Designing a nanobody against a DUF3368 domain protein

A tyrosine, set beside a phenylalanine in a helix, is the most distinctive residue of the site we study. It belongs to our target, a DUF3368 domain-containing protein from Aequorivita, and shares the site with other helices, strands and loops. All structures and outcomes here are computed predictions, and none has been tested by experiment.

Target sequence: MDNTIISDTSCLISLDKLGMLHLLKEFYKEITITPEVSLEWGKSVPNWIVETKAQNTKLQSKLESKLGKGEASSIVLALELQPSIVIIDEAKGRKIAKTYNLEIIGTLGILILAFKNGYLDDLENTLLQLKSNGFRVSDILLQKVIDSSKPK

Starting nanobody sequence: QVQLVESGGGSVQAGGSLRLSCAASGNTSSIYAMGWFRQAPGKEREGVAALLVAIGDTYYADSVKGRFTVSLDNAKNTVYLQMNSLKPEDTALYYCAAAKRVDLRRLFSPSGYDYWGQGTQVTVSA

Structure prediction before any mutation:
């Protein structure tokens, strides 16, 4: 049974700034976002990104007290569309998703997988650009990822 | 090119624990994901747990969350499945699988994996 891949806004913005949004199409053919994520992103949605509204508005409103609308709606939609994986980066959002037993991955993980699968040639430069574009990641984690990507 | 050999199966009473091992050999540097699957008689093979080798993230089917843990020993090229609080419905032939490419959509689908072990039997008695 295939997982539905649901993306929060952060990954879309980050990959778009890198000129690498196509990686999501190449890996997954189709990903799903909520109308809230679409609004936060503010760009025309490519035809391979499916927009789906979460139905549990009570839970979504509860989560919006702690999270942005994109994150809250993405978590609720992931609960509705299981099996699913949520692409989500913000620490509080990731923690809350885990308390609901959702499976998650971050933008960093997407880029590492793209590199390991041959879709990305220069992980180190890409990660440095990601950080310079404003993606929040600790220098320690970033260096650990870069070091783990080098030939042994 | 890649060979997978499972071990650690056996019989245990409900509530008990088992640890399965999957030793990988051959061109293991090409492996990006490892998965555990199971098949009970008369049922389809179903995904149980998966691990993304490069980033260490782990994923679990709802039926085993909180009870099973997958882990990797890079030095030994061995993936483990720690199974706790076992139930009779966990009785199945358990397979290790490996993928050359990672497909997050197919982490729990047999079609997402390129290499398979022979399986090890787990039997949980009431």
């Amino acid at each position: 049974m295939d997982n539905t891949i649901i993306s929060d806004t952060s990954c879309l913005i980050s990959l778009d700034k890198l000129g690498m949004l196509h990686l999501l199409k190449e890996f997954y053919k189709e990903i799903t976002i909520t109308p809230e994520v679409s609004l936060e992103w503010g760009k025309s949605v490519p035809n391979w990104i499916v927009e789906t509204k979460a139905q549990n508005t009570k839970l979504q409103s509860k989560l919006e007290s702690k999270l942005g609308k994109g994150e809250a709606s993405s978590i609720v939609l992931a609960l509705e569309l299981q099996p699913s994986i949520v692409i989500i980066d913000e620490a509080k959002g990731r923690k809350i998703a885990k308390t609901y037993n959702l499976e998650i991955i971050g933008t960093l993980g997407i880029l590492i997988l793209a590199f390991k699968n041959g879709y990305l040639d220069d992980l180190e430069n890409t990660l440095l650009q990601l950080k310079s574009n404003g993606f929040r990641v600790s220098d320690i984690l970033l260096q650990k990822v870069i070091d783990s990507s080098k030939p042994k | 090119q890649v060979q997978l050999v499972e071990s650690g199966g056996g019989s245990v009473q409900a509530g008990g624990s088992l640890r399965l091992s999957c030793a990988a050999s051959g061109n293991t540097s090409s492996i990006y994901a490892m998965g555990w699957f199971r098949q009970a008689p008369g049922k389809e093979r179903e995904g149980v747990a998966a691990l993304l080798v490069a980033i260490g993230d782990t994923y679990y089917a709802d039926s085993v969350k909180g009870r099973f843990t997958v882990s990797l020993d890079n030095a030994k090229n061995t993936v483990y499945l720690q199974m706790n609080s076992l139930k009779p419905e966990d009785t199945a032939l358990y397979y290790c699988a490996a993928a050359k490419r990672v497909d997050l959509r197919r982490l729990f689908s047999p079609s997402g994996y390129d290499y398979w072990g022979q399986g090890t039997q787990v039997t949980v008695s009431a």

Numbering runs sequentially along each chain and follows no antibody scheme, which makes the target's tyrosine Y28. Every mutation is in the nanobody, whose binding loops are CDR1, CDR2 and CDR3. Each trial modifies the current lead, meaning the best design so far, and is compared with it. We begin with a design that cannot be placed confidently on the target.

Trial 1. We change V to L at position 102 in CDR3, where the valine has no reliable contacts to describe. With this mutation, the current lead is predicted to be roughly matched as a binder. The placement stays uncertain, so a slightly longer hydrophobic side chain seems to add little. We keep the starting design.

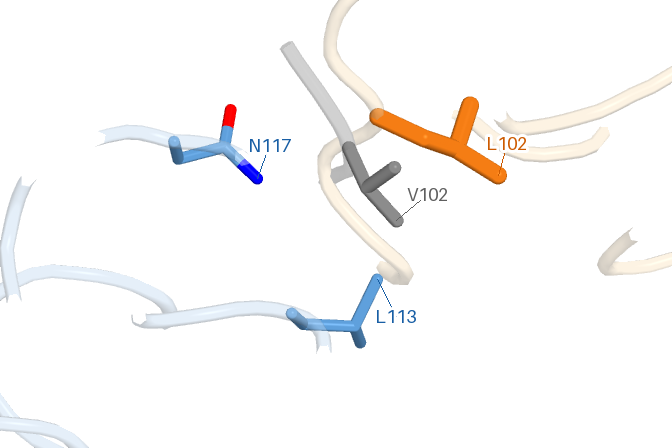
V to L at position 102 near target L113 and N117, with the old side chain gray, the new one orange and target residues blue. These views use one predicted model apiece and draw its polar contacts as dashes; the description keeps to bonds found in a majority of the models.

Trial 2. Next comes R to K at position 101 in CDR3, another residue with no established partner. If we introduce it, we expect binding to hold about steady. The lysine rests against target N117, but swapping one long, positive side chain for another probably changes little overall. The mutation is not kept.

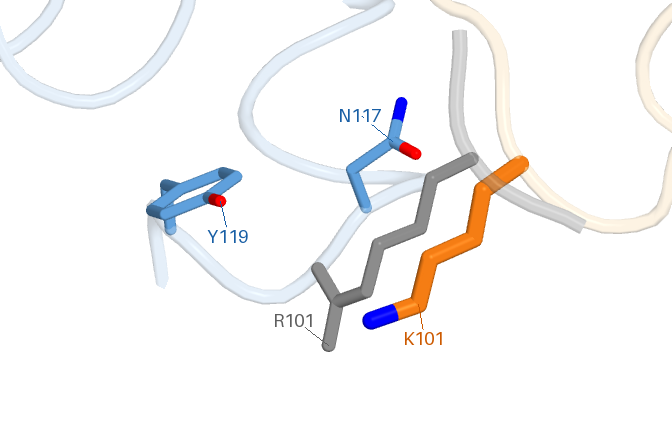
R to K at position 101, with target N117 and Y119.

Trial 3. We try S to E at position 109, a CDR3 serine whose contacts are likewise unknown. The variant is predicted to have lower affinity and is dropped. It has no dependable pose either, so the contacts cannot say whether the added charge or size is responsible.

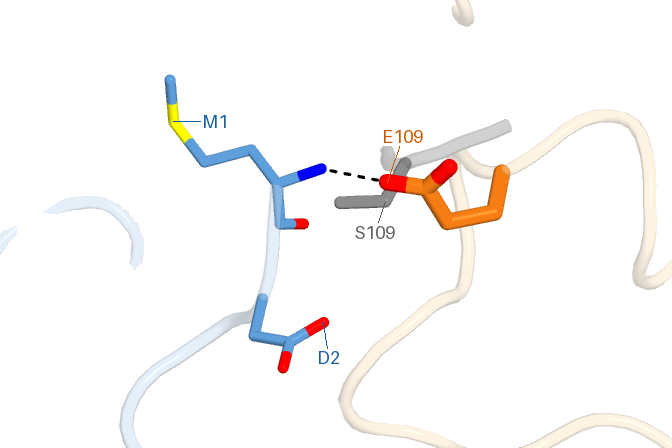
S to E at position 109, with target M1 and D2.

Trial 4. Now take L to F at position 107, again in CDR3 and without known contacts. I'd call this a predicted loss for binding. The aromatic variant also lacks a reliable placement, leaving the cause open. The starting design remains the current lead.

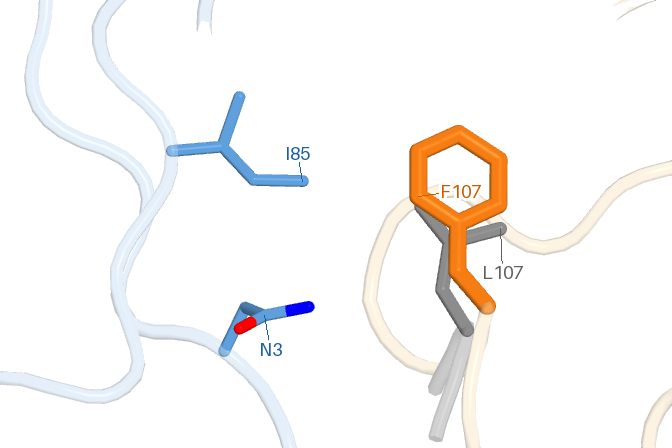
L to F at position 107, with target N3 and I85.

Trial 5. We return to the unplaced valine with V to P at position 102. What this does, in the prediction, is boost binding greatly. The nanobody now takes a defined position, with the proline against target L113. Since leucine made little difference, the likely explanation is proline's ring, which restricts the backbone and may hold CDR3 in a suitable shape. This variant becomes the current lead.

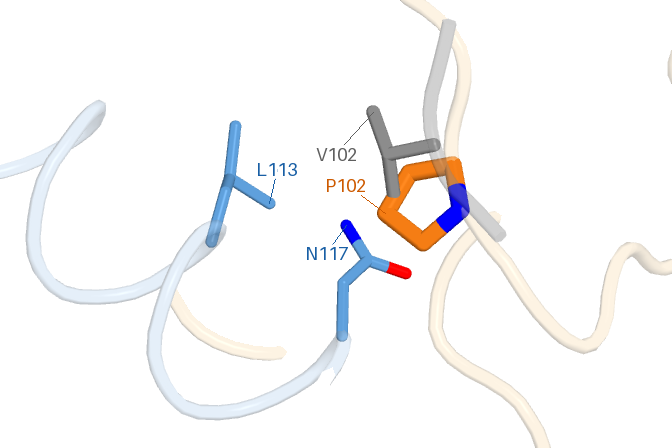
V to P at position 102, with target L113 and N117.

Trial 6. The mutation is P to F at position 102, replacing the ring that lies against target L113. If it goes ahead, the current lead is predicted to remain by far the better binder. The pose becomes uncertain again. Valine, leucine and phenylalanine all offer hydrophobic surface, so proline's advantage probably lies in its shape and backbone constraint. Proline stays.

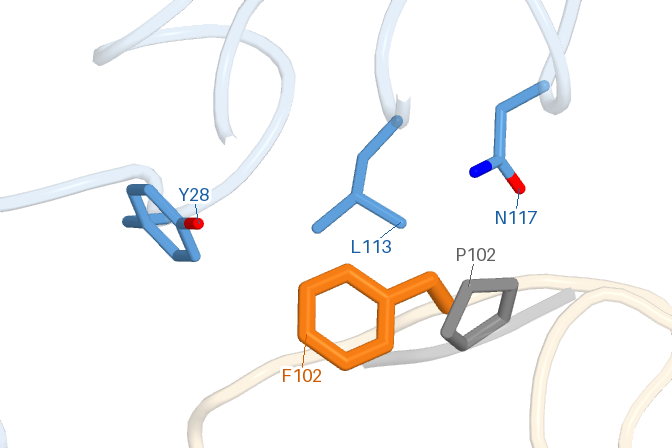
P to F at position 102, with target Y28, L113 and N117.

Trial 7. Consider F to Y at position 108 in CDR3, where the phenylalanine only grazes target N3. On introducing it, we see about the same predicted binding. The tyrosine makes fuller contact with N3, yet this spot appears indifferent to an added hydroxyl. The current lead is unchanged.

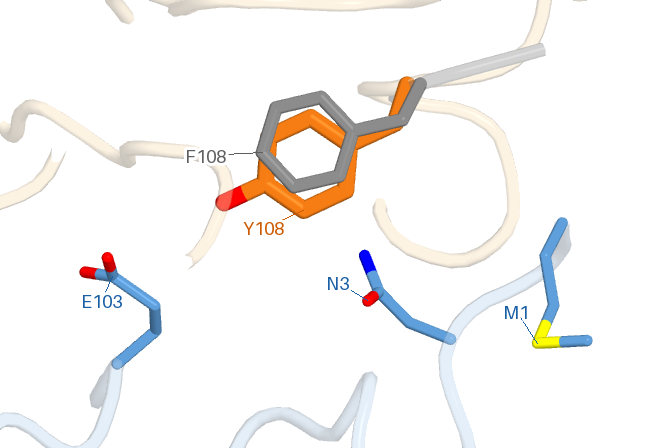
F to Y at position 108, with target M1, N3 and E103.

Trial 8. We make R to Y at position 105 in CDR3. The arginine lies against target I5 and Y28 and hydrogen bonds to the Y28 backbone, while its own backbone bonds to that of target N3. The variant is computed to be strongly affinity-lowering and is discarded. No trustworthy pose remains. A stiff aromatic side chain probably cannot reproduce arginine's flexible stem and hydrogen-donating tip.

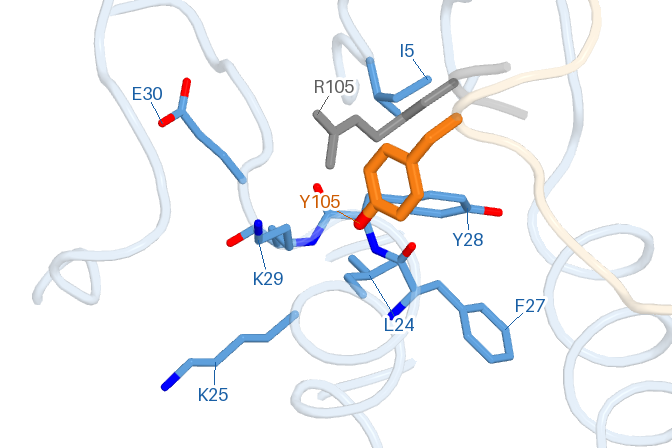
R to Y at position 105, with the variant overlaid on the earlier design's pose beside target I5, L24, K25, F27, Y28, K29 and E30.

Trial 9. Moving to CDR2, we try Y to W at position 59. The tyrosine contacts target I85 and E103 and hydrogen bonds to the backbone of I104, all in strands. I'd call this a heavy loss for predicted binding, and we keep tyrosine. The variant cannot be placed with confidence. Tryptophan is larger and lacks the hydroxyl, so it may spoil both the fit and the hydrogen bond.

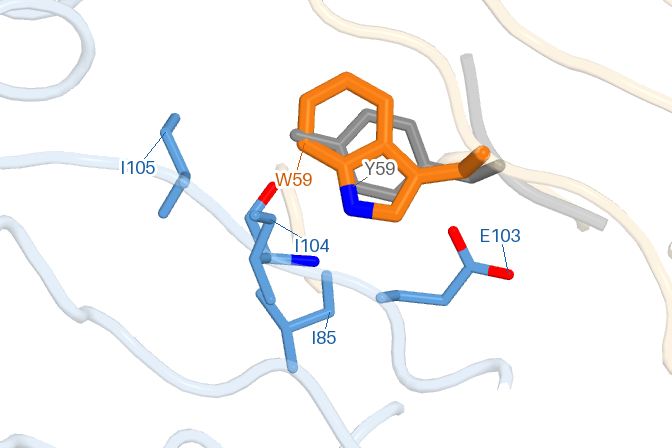
Y to W at position 59, with target I85, E103, I104 and I105.

Trial 10. The mutation Y to L at position 59 replaces the same tyrosine, which meets target I85, E103 and I104. Its modelled effect is to reduce binding sharply, so it is dropped. Again there is no reliable pose. With both a larger and a smaller substitute faring poorly, the strands seem to need tyrosine's particular combination of ring and hydroxyl.

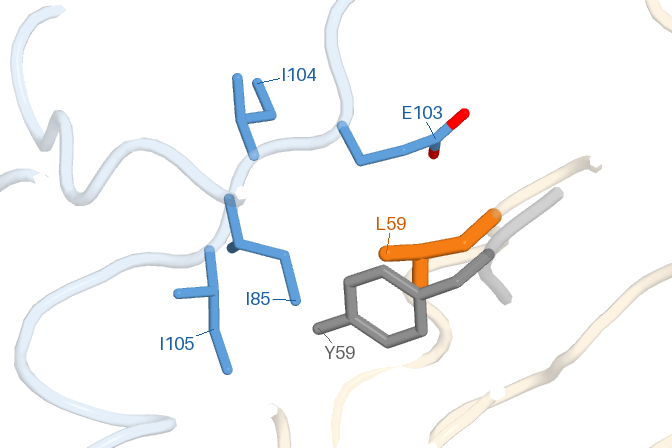
Y to L at position 59, with target I85, E103, I104 and I105.

Trial 11. We change I to F at position 55 in CDR2, where isoleucine sits against target I105, G109 and I112. Should we make this change, the current lead is expected to be much the better binder, so it stands. The variant has no settled placement. Glycine lets a neighbor approach a helix closely, and a phenyl ring may be too bulky for that approach.

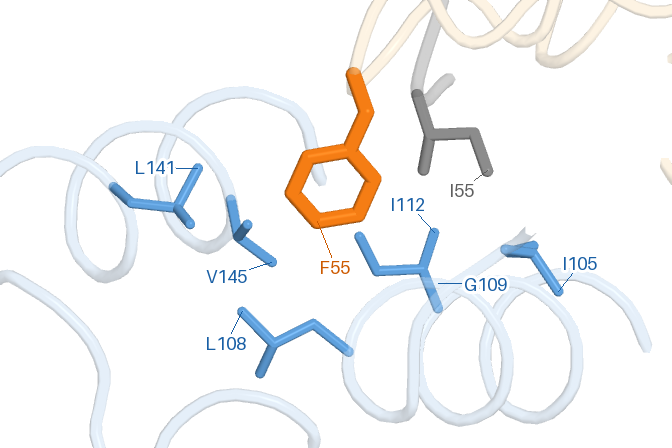
I to F at position 55, with target I105, L108, G109, I112, L141 and V145.

Trial 12. Next is L to F at position 52, a CDR2 leucine that touches target L113. If we introduce it, we expect looser binding, so leucine is retained. The phenylalanine still reaches L113, but nanobody I55 loses contact with target I105. The larger ring may nudge the loop out of position.

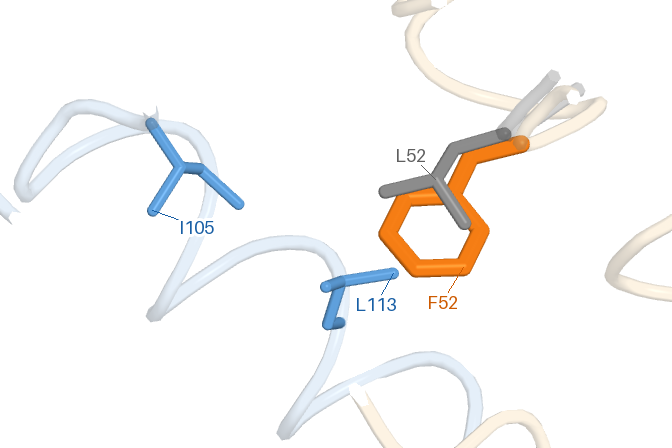
L to F at position 52, with target I105 and L113.

Trial 13. We try R to N at position 105, replacing the arginine that engages target N3, I5 and Y28. This variant is predicted to lower affinity greatly and is set aside. Its pose is unreliable. Asparagine can donate hydrogen bonds, but it is uncharged and probably too short to reach where arginine does.

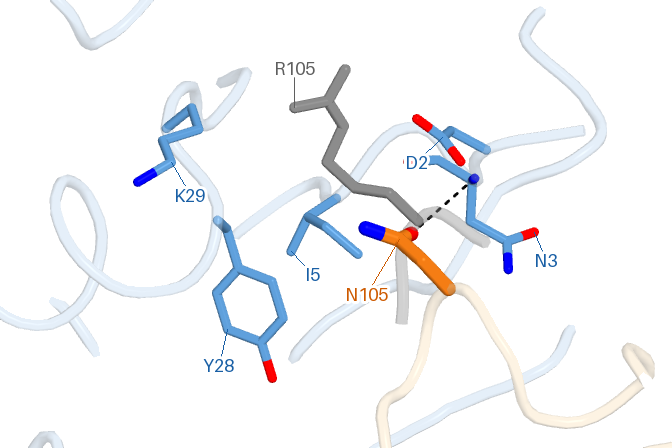
R to N at position 105, with target D2, N3, I5, Y28 and K29.

Trial 14. Now take R to T at position 101. In the current lead, this arginine rests on target N117 and hydrogen bonds to its backbone. I'd call the mutation a large predicted loss, and arginine stays. The variant has no dependable placement. Lysine was tolerated, though in the starting design, which suggests that length, positive charge or both matter here.

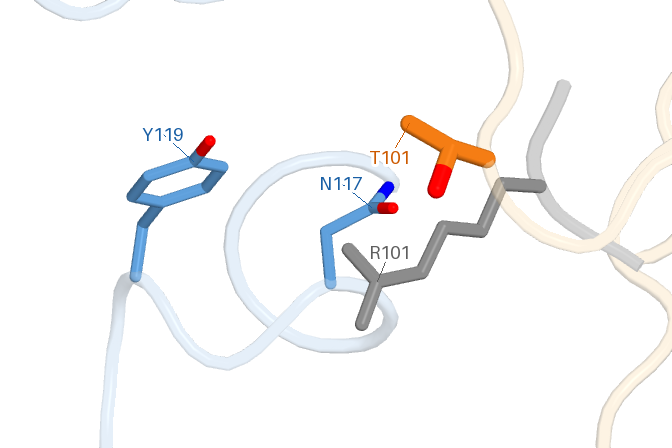
R to T at position 101, with target N117 and Y119.

Trial 15. In CDR1 we make Y to V at position 32, where the tyrosine lies against target K116. What this does is raise predicted binding greatly, and the variant becomes the current lead. Valine keeps the K116 contact, while other contacts shift. Nanobody D57 gains a salt bridge to target R94, the P102 backbone hydrogen bonds to target N117, and nanobody D103 meets target F27. Nanobody A54 leaves K116, and I55 loosens from target I105 and G109. The smaller side chain plausibly lets the whole nanobody settle differently.

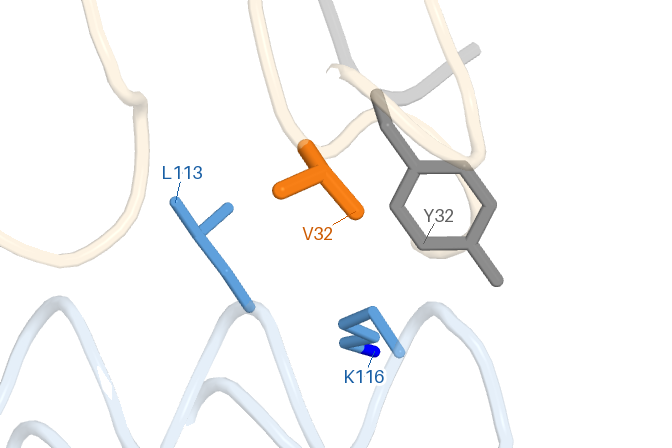
Y to V at position 32, with target L113 and K116.

Trial 16. The mutation is R to Q at position 105. The arginine now touches target D2, I5 and Y28, hydrogen bonds to the backbones of F27 and Y28, and keeps its backbone pairing with N3. The prediction leaves the current lead far ahead as a binder, so we keep it. Glutamine preserves the pairing and the I5 and Y28 contacts, and adds a bond to the N3 backbone. However, it loses D2 and the bonds to F27 and Y28, and nanobody D103 also leaves F27. All the substitutions here point to a need for arginine's long reach and charged tip.

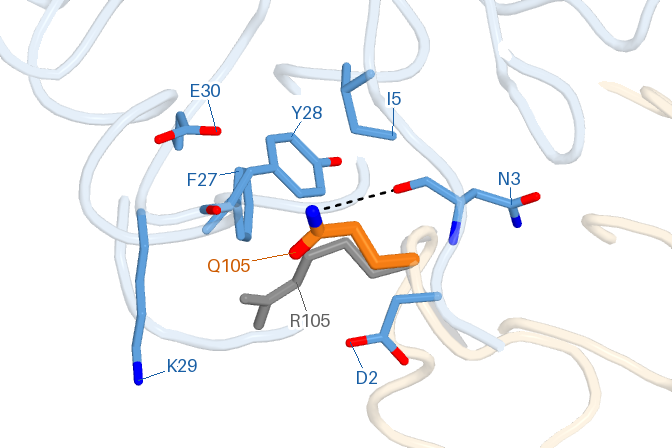
R to Q at position 105, with target D2, N3, I5, F27, Y28, K29 and E30.

Trial 17. We try I to V at position 55, where isoleucine now only brushes target I105, G109, I112 and V145. If we introduce it, predicted binding holds roughly steady. Valine sits against G109, suggesting that isoleucine's extra carbon is dispensable. The mutation is not carried forward.

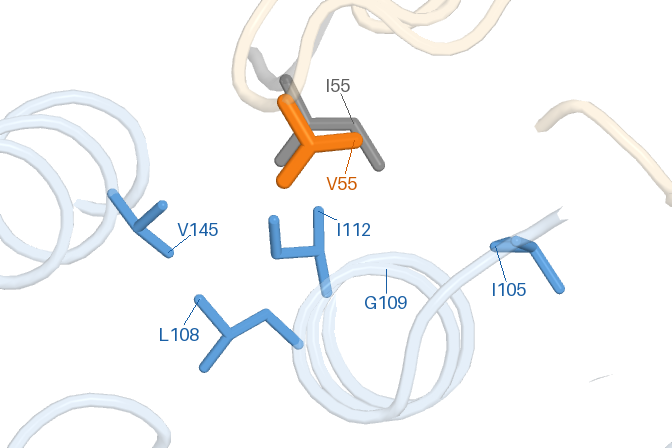
I to V at position 55, with target I105, L108, G109, I112 and V145.

Trial 18. We make I to T at position 55, replacing the same isoleucine that skims target I105, G109, I112 and V145. The variant is computed to be affinity-enhancing and becomes the current lead. Threonine makes only light contact with G109 and I112, which does not explain the gain. Valine is similar in size and made little difference, so polarity may help.

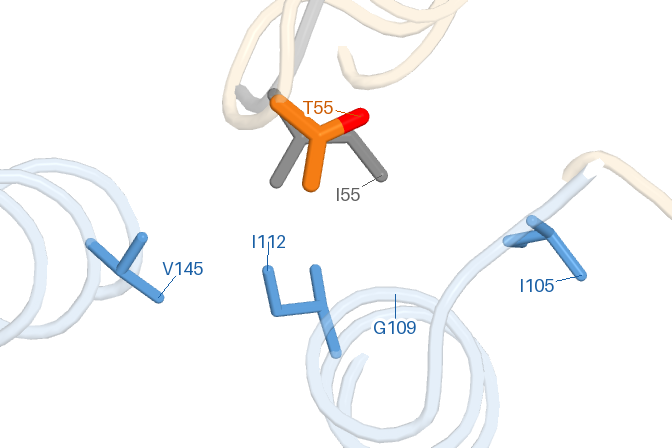
I to T at position 55, with target I105, G109, I112 and V145.

The best design overall carries Y to V at position 32, I to T at position 55 and V to P at position 102. It is predicted to bind far better than the starting design, with a confidently modelled interface.

Final sequence: QVQLVESGGGSVQAGGSLRLSCAASGNTSSIVAMGWFRQAPGKEREGVAALLVATGDTYYADSVKGRFTVSLDNAKNTVYLQMNSLKPEDTALYYCAAAKRPDLRRLFSPSGYDYWGQGTQVTVSA

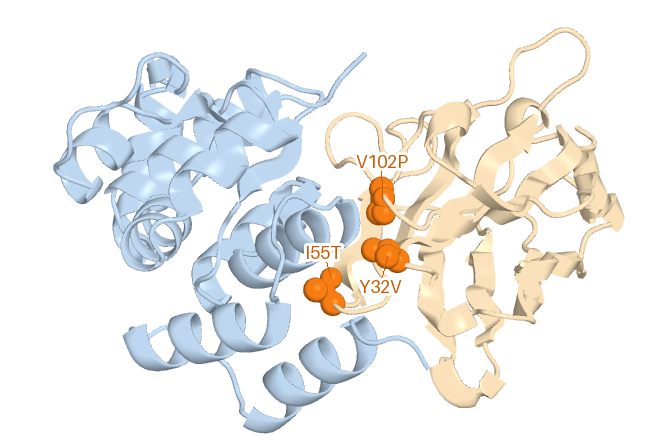
The whole final complex, with the target pale blue, the nanobody pale orange and side chains that differ from the start as orange spheres.

What does this target want from a binder? In CDR3, the predictions favor proline at 102, arginine at 105 to reach the backbones of target F27 and Y28, and a long, positive side chain at 101 beside target N117. In CDR2 they favor tyrosine at 59 against the target's strands, leucine at 52 on target L113, and a small, polar threonine at 55. In CDR1, a compact valine at 32 is preferred against target K116.

Other modelled contacts were never varied, so their importance is less certain. Nanobody L104 lies against target Y28, I85, I105 and L113, while nanobody D57, K65 and R106 form salt bridges with target R94, E103 and D2, respectively.

The predictions argue against aromatic bulk at nanobody positions 32, 52, 55 and 102, against shortening the side chains at 101 and 105, and against replacing Y59. On this surface they favor compact residues where the loops approach closely, together with side chains able to reach the target's backbone and hydrogen bond to it.